User: The target is a spermatogenesis-associated protein 20-like TRX domain-containing protein from Campylobacterota: MGTYLYDFDEEIVKQKSVKFEGFEKALQRAKKEDKIIMIEAMSRTCHFCRKMEREVMIDTEVIRAIERDFIPVSIDISTHALPLGLKAELTPSFIFIDKYGNVLGNIPGAWGKQDFLALLKEAKEAAKSKKAKK
The starting minibinder is: QFRRYHVRRLLRAAREEGSPAEAALVRRLSDDEIFARLQAFARRQPGEVDGDELMREFFRDLLAIARRRQ

Structure prediction before any mutation:
């Protein structure tokens, strides 16, 4: 489960066709586990993406928060298209999609630990608001 | 839905980069206008971005707009 963050990993980035297969499985897992899909739109040359990986995504509190409520997916947008016709030209960008396939938001930028944890909380709140209205 | 997140980050940038008077000018913009302008601003940025730097640059852009409305 935690392999997306740390060993997220040159192999996934090198597999140019993986993006859509990952999303379909992520959506099924999101439904089964009652979780939110979190797509990191990134690229291999993005130094802020690497900085966030090394400083934030390896943090035990962050990993635990992601594993609790999210299905993480990483997509190299320099080589692969985003699912659902989504667009992101900034890296990193964090795209949140609920288990029903509704896009909750697209938040650009590399963030420090506290801001990223706050972003995760906002995504959970957004997912609850969508669910309540259905 | 992420409006509160963005507004809080913007207000922090305003406190760190601007004077109290400058921060007050930016706060006169509604949350809806701030959010709409952030989306447009982000589309104009280069391909990789630090979030704090994005908010600082956005604050400066908003400040220019707010001054023209005085």
């Amino acid at each position: 489960m935690g392999t997306y963050l740390y060993d997220f990993d040159e192999e996934i980035v090198k597999q140019k066709s993986v993006k859509f297969e990952g999303f379909e499985k992520a959506l099924q897992r999101a439904k089964k586990e009652d979780k939110i899909i979190m797509i990191e739109a990134m690229s291999r040359t993005c130094h802020f993406c690497r900085k966030m990986e090394r400083e934030v995504m390896i943090d035990t509190e962050v990993i635990r928060a992601i594993e609790r409520d999210f299905i993480p997916v990483s997509i190299d947008i320099s080589t692969h298209a985003l699912p659902l016709g989504l667009k992101a030209e900034l890296t990193p960008s964090f795209i949140f999609i609920d288990k029903y396939g509704n896009v909750l938001g697209n938040i650009p930028g590399a963030w420090g630990k506290q801001d990223f944890l706050a972003l995760l909380k906002e995504a959970k709140e957004a997912a609850k608001s969508k669910k309540a209205k259905k | 839905q992420f409006r509160r997140y963005h507004v809080r980050r913007l207000l922090r940038a305003a406190r760190e980069e601007g004077s109290p008077a400058e921060a007050a000018l930016v706060r006169r913009l509604s949350d809806d206008e701030i959010f709409a302008r952030l989306q447009a601003f982000a589309r104009r940025q280069p391909g990789e971005v630090d979030g704090d730097e994005l908010m600082r640059e956005f604050f400066r852009d908003l400040l220019a707009i707010a001054r023209r409305r005085q």
Where do they meet?

Advisor: The binder's Phe2 and first helix lie against target Ile107, Trp111 and the helix carrying Asp115, Leu119 and Glu122. Binder residues 47–51 follow the target loops around Thr91 and Ala110, reaching Phe48. All structures and outcomes here come from computation, with nothing measured in an assay.

User: Does V49S with D50I make a stronger binder?

Advisor: No, it is predicted to be far weaker. Binder Val49 packs on target Leu90 and makes backbone hydrogen bonds to Thr91 and Ala110, while Asp50 touches target Phe48. The variant has no reliable placement. Losing valine's hydrophobic contact may matter, but neither mutation is tested alone.

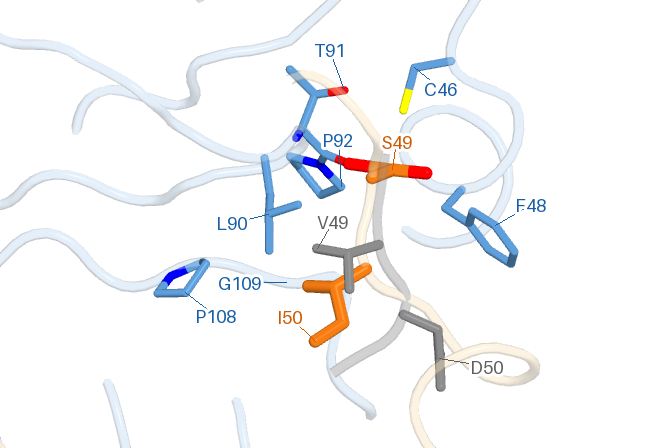
V49S and D50I near target Phe48, Leu90 and Thr91, with old side chains gray, new ones orange and target residues blue. These views use one predicted model apiece and draw its polar contacts as dashes; a bond that most other predictions lack is treated as absent in the text.

User: If the parent sequence acquires F2Y, which way does binding move?

Advisor: Sharply downward, the prediction says. Binder Phe2 sits in a largely hydrophobic pocket including target Phe96, Leu104, Ile107, Leu119 and Ala123. With tyrosine, no convincing complex forms, perhaps because the hydroxyl finds neither room nor a partner.

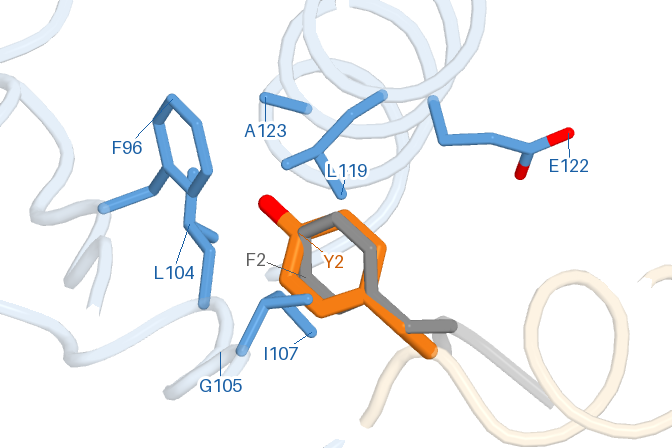
F2Y among target Phe96, Leu104, Ile107 and Leu119.

User: Imagine only Q45R and E48Y differ. How does affinity compare?

Advisor: Predicted affinity is much lower. Binder Gln45 touches target Leu90, and Glu48 accepts hydrogen bonds from the backbone of target His47 and Phe48. The variant's position is uncertain. Tyrosine probably cannot replace that carboxylate, though both mutations could contribute.

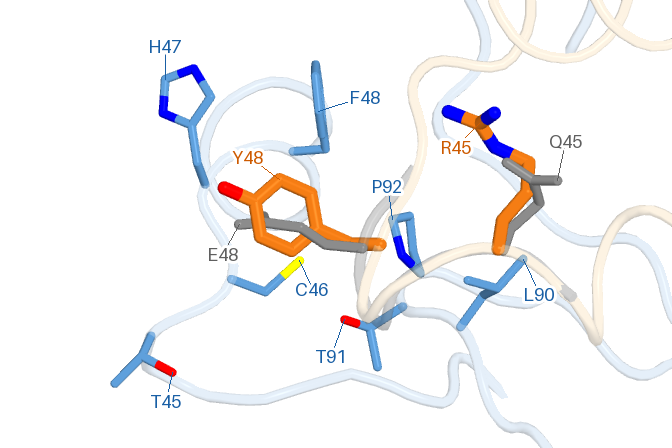
Q45R and E48Y near target Cys46, His47, Phe48 and Leu90.

User: I need something at least as good as the parent sequence. Does Y5F clear that bar?

Advisor: Yes, it is predicted to surpass it, and is carried forward. In the binder's first helix, Phe5 gives up tyrosine's hydrogen bond to the target Asp115 backbone but still packs on Trp111 and Leu119. A nonpolar ring seems to suit this patch better.

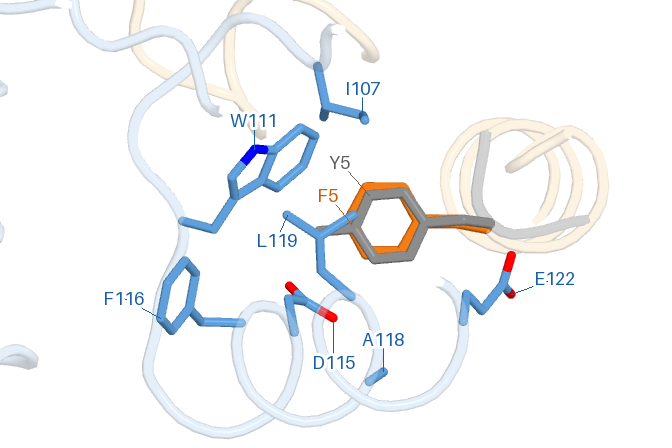
Y5F beside target Trp111, Asp115 and Leu119.

User: Is binding diminished by P46G?

Advisor: No, modelled binding is enhanced, and Gly46 stays. Either residue only grazes the target, but neighboring binder Gly47 gains a backbone hydrogen bond to target Glu89, and Glu48 regains one to target Phe48. Glycine's flexibility may let the loop settle.

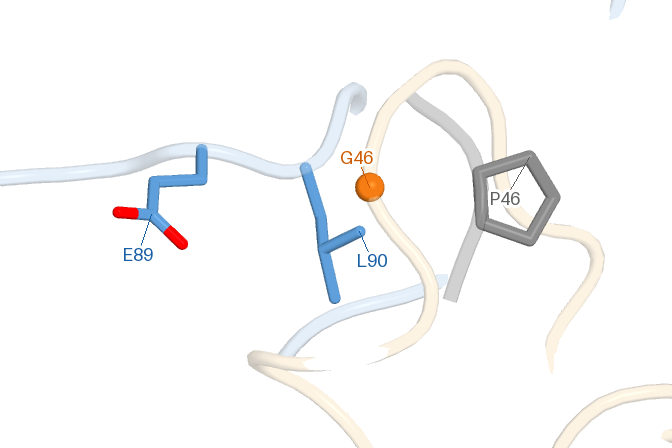
P46G beside target Glu89 and Leu90.

User: Is the variant with R4Y and A42P a stronger binder?

Advisor: No, it is predicted to be weaker. Binder Arg4 forms salt bridges with target Glu122 and Glu125, whereas Tyr4 merely brushes Glu122. Pro42 loses alanine's faint contact with target Leu90 and Pro108 and may strain the binder's third helix. Either could be responsible.

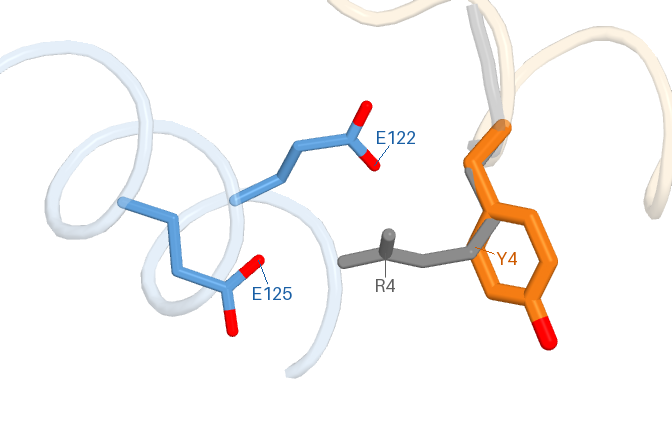
R4Y beside target Glu122 and Glu125.

User: Where would F2V with F5H move binding?

Advisor: Most likely far downward, by the prediction. Binder Val2 no longer reaches target Phe96 or Leu119, and His5 puts a more polar ring against target Trp111, losing Ala118. Arg4's salt bridges also disappear. Weakening both hydrophobic contacts together is a plausible cause.

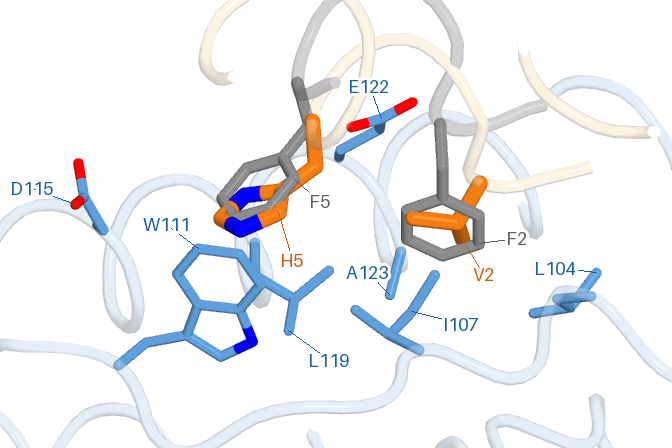
F2V and F5H near target Leu104, Ile107, Trp111 and Leu119.

User: How does affinity compare with only G47F?

Advisor: It is expected to be much lower. Binder Gly47 bonds backbone to backbone with target Glu89 and Thr91, and the variant finds no dependable fit. A bulky ring may crowd this close approach or disfavor the loop's shape.

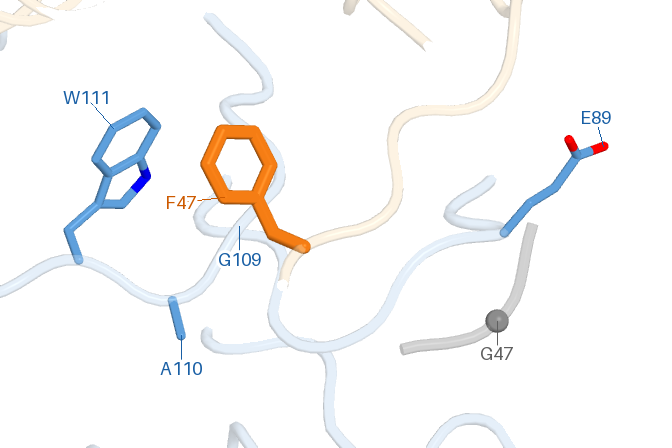
G47F laid onto the parent's pose, near target Glu89, Gly109, Ala110 and Trp111.

User: Does Q1S with Q45R at least match the parent sequence?

Advisor: Yes, the prediction puts it ahead, and both are kept. Binder residue 1 trades packing on target Ala126 for a backbone hydrogen bond to Glu122. Arg45, like glutamine, hardly touches target Leu90, while binder Arg43 and Leu54 gain contacts with Glu89 and Leu90. Credit cannot be divided, but Arg45 looks tolerated, pointing to Tyr48 as the earlier problem.

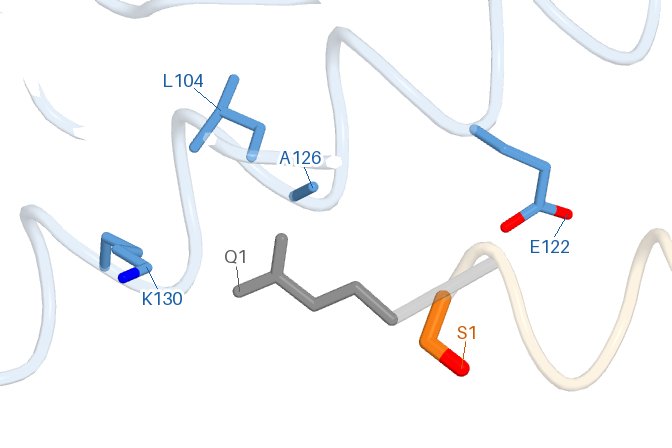
Q1S near target Glu122 and Ala126.

User: Do E48D and D50S diminish binding?

Advisor: No, predicted binding improves, and both join the parent sequence. Binder Asp48 keeps the hydrogen bonds to the backbone of target His47 and Phe48 with a shorter side chain. Ser50 still touches Phe48 while removing a negative charge. Either may help the loop fit, though these similar contacts don't establish why.

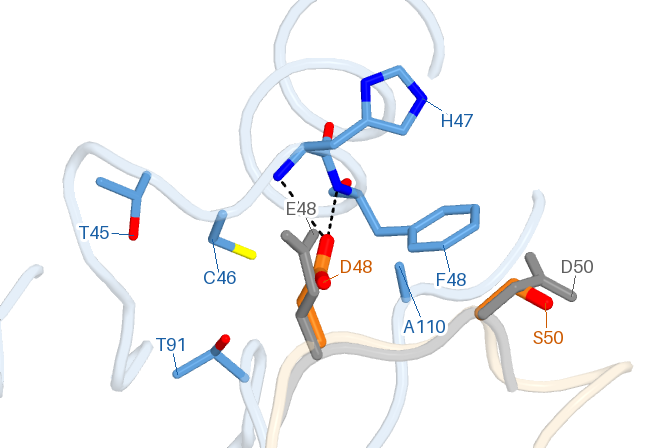
E48D and D50S near target Cys46, His47 and Phe48.

User: Is the L38H and D48N variant stronger?

Advisor: No, it is computed to bind more weakly. Binder His38 still meets target Pro108 but is more polar than leucine. Asn48 keeps the hydrogen bonds yet loses its packing on target Phe48. A neutral amide may hold backbone NH groups less firmly, although this step doesn't isolate that.

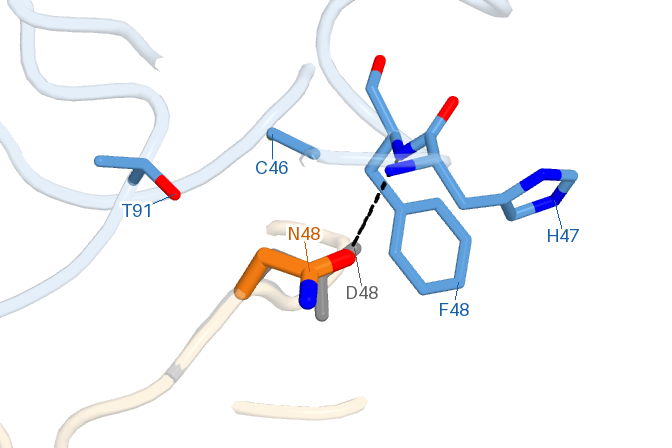
D48N near target Cys46, His47, Phe48 and Thr91.

User: Suppose the parent sequence gains V49I and D52P. Which way does binding go?

Advisor: Downward, according to the prediction. Binder Ile49 keeps valine's contacts. Pro52, early in the fourth helix, removes a negative charge near target Asp115 and touches Trp111, but binder Met55 loses Trp111. Proline may be shifting that helix.

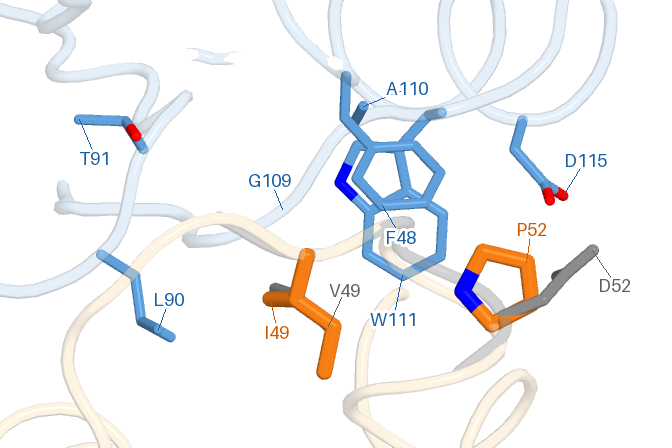
V49I and D52P near target Leu90, Trp111 and Asp115.

User: And how does affinity compare with V49I and I65V?

Advisor: Predicted affinity is roughly unchanged, so the parent sequence stands. Binder Ile49 again packs on target Leu90 and keeps its backbone bonds, while neither residue at 65 makes lasting target contact. This suggests Pro52 caused the previous drop.

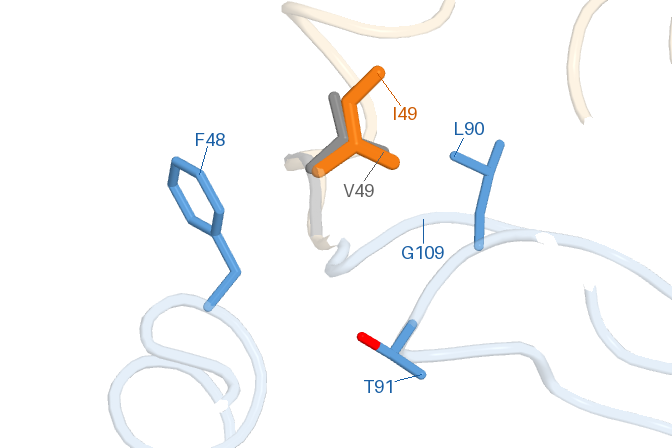
V49I near target Leu90 and Thr91.

User: Is F2L at least as good as the parent sequence?

Advisor: No, its predicted binding falls short. Binder Leu2 still reaches target Phe96 and Ile107 but loses Leu119 and Ala126. Leucine apparently fills the pocket less completely than phenylalanine.

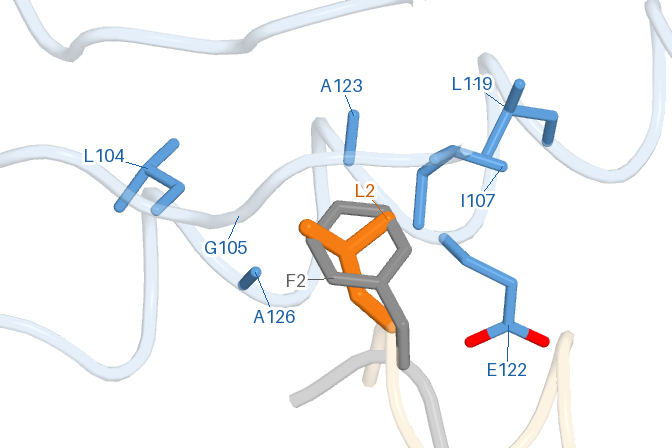
F2L among target Leu104, Ile107, Leu119 and Ala126.

User: Is binding diminished with F2L and D52P together?

Advisor: Yes, modelled binding is diminished. Binder Leu2 now misses target Leu104 as well as Leu119 and Ala126. Pro52 again touches target Trp111, without making up for the leucine.

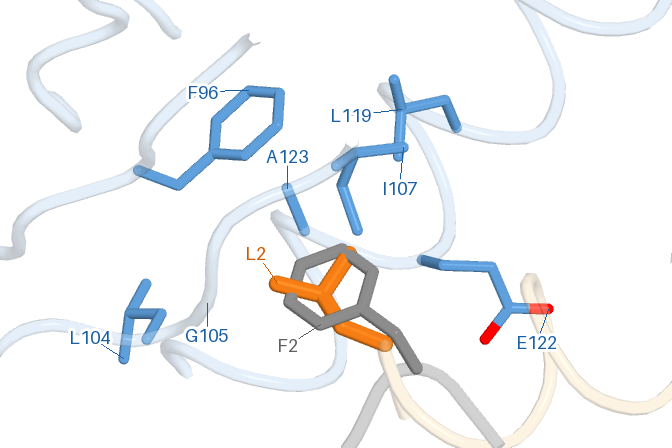
F2L among target Phe96, Leu104, Ile107 and Leu119.

User: Does H6A with M55L give a stronger binder?

Advisor: No, a weaker one is predicted. Binder Ala6 loses histidine's packing on target Ile107, while Leu55 still touches target Trp111. The lost contact is a plausible cause, but leucine could also fit less well than flexible methionine.

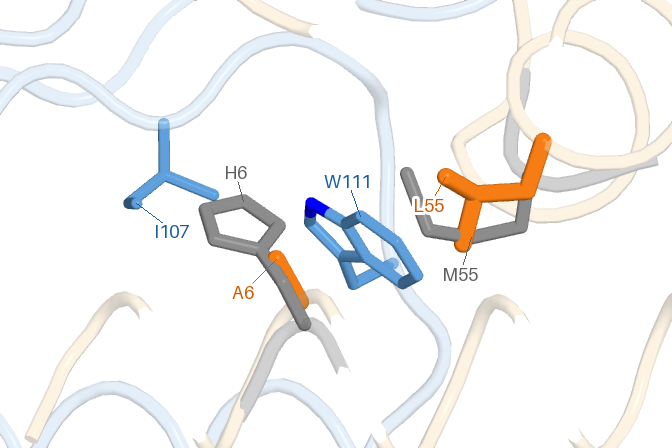
H6A and M55L near target Ile107 and Trp111.

User: Which direction does binding take with F5R and M55F?

Advisor: Steeply downward in the prediction, with no trustworthy bound arrangement. Binder Phe5 packs on target Ile107, Trp111, Ala118 and Leu119, and Met55 on Trp111. Arginine would bring charge into that hydrophobic patch and Phe55 might crowd it; their effects cannot be separated.

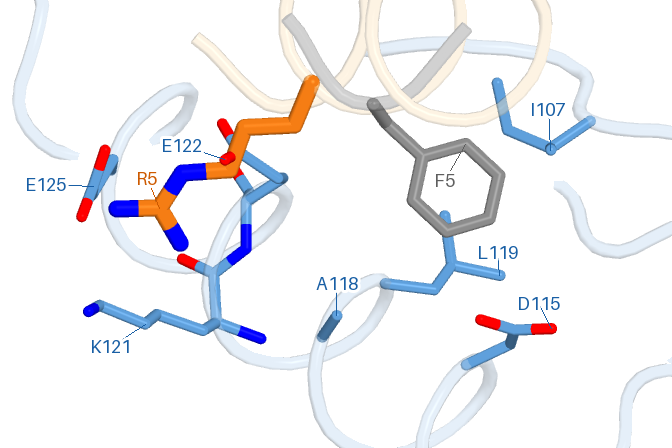
F5R laid onto the parent's pose, near target Ile107, Asp115, Leu119 and Glu122.

User: Which design comes out best overall?

Advisor: The one carrying Q1S, Y5F, Q45R, P46G, E48D and D50S, predicted to bind far better than the start: SFRRFHVRRLLRAAREEGSPAEAALVRRLSDDEIFARLQAFARRRGGDVSGDELMREFFRDLLAIARRRQ

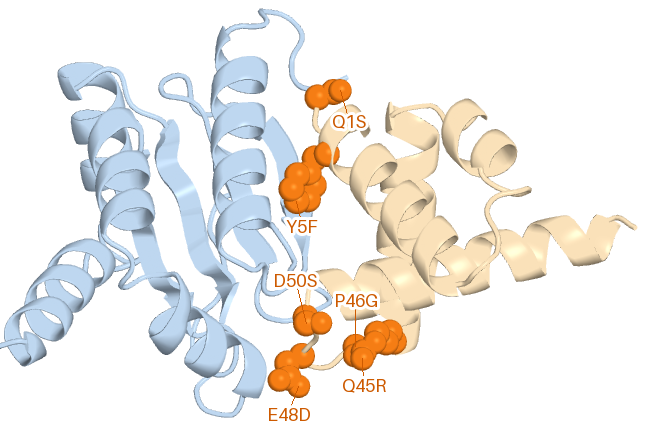
The final complex, with the target pale blue, the binder pale orange and side chains that differ from the start as orange spheres.

User: What does this target want from a binder?

Advisor: The predictions favor phenylalanine at binder position 2, filling the pocket by target Phe96, and at 5, against target Trp111 and Leu119. Binder Arg4 pairs with target Glu122 and Glu125, and Arg9 and Arg12 with Asp115. The best design also keeps His6 on target Ile107, Leu38 on Pro108 and Met55 on Trp111.

In the binder loop, they favor glycines at 46 and 47, aspartate at 48 facing the target backbone, valine or isoleucine at 49 against target Leu90, and serine at 50 alongside Asp48.

They disfavor tyrosine or smaller side chains at binder position 2 and bulk at 47. With less certainty, since these come from paired mutations, they also disfavor polar residues at 5 or 49, loss of the carboxylate at 48, and proline at 42 or 52.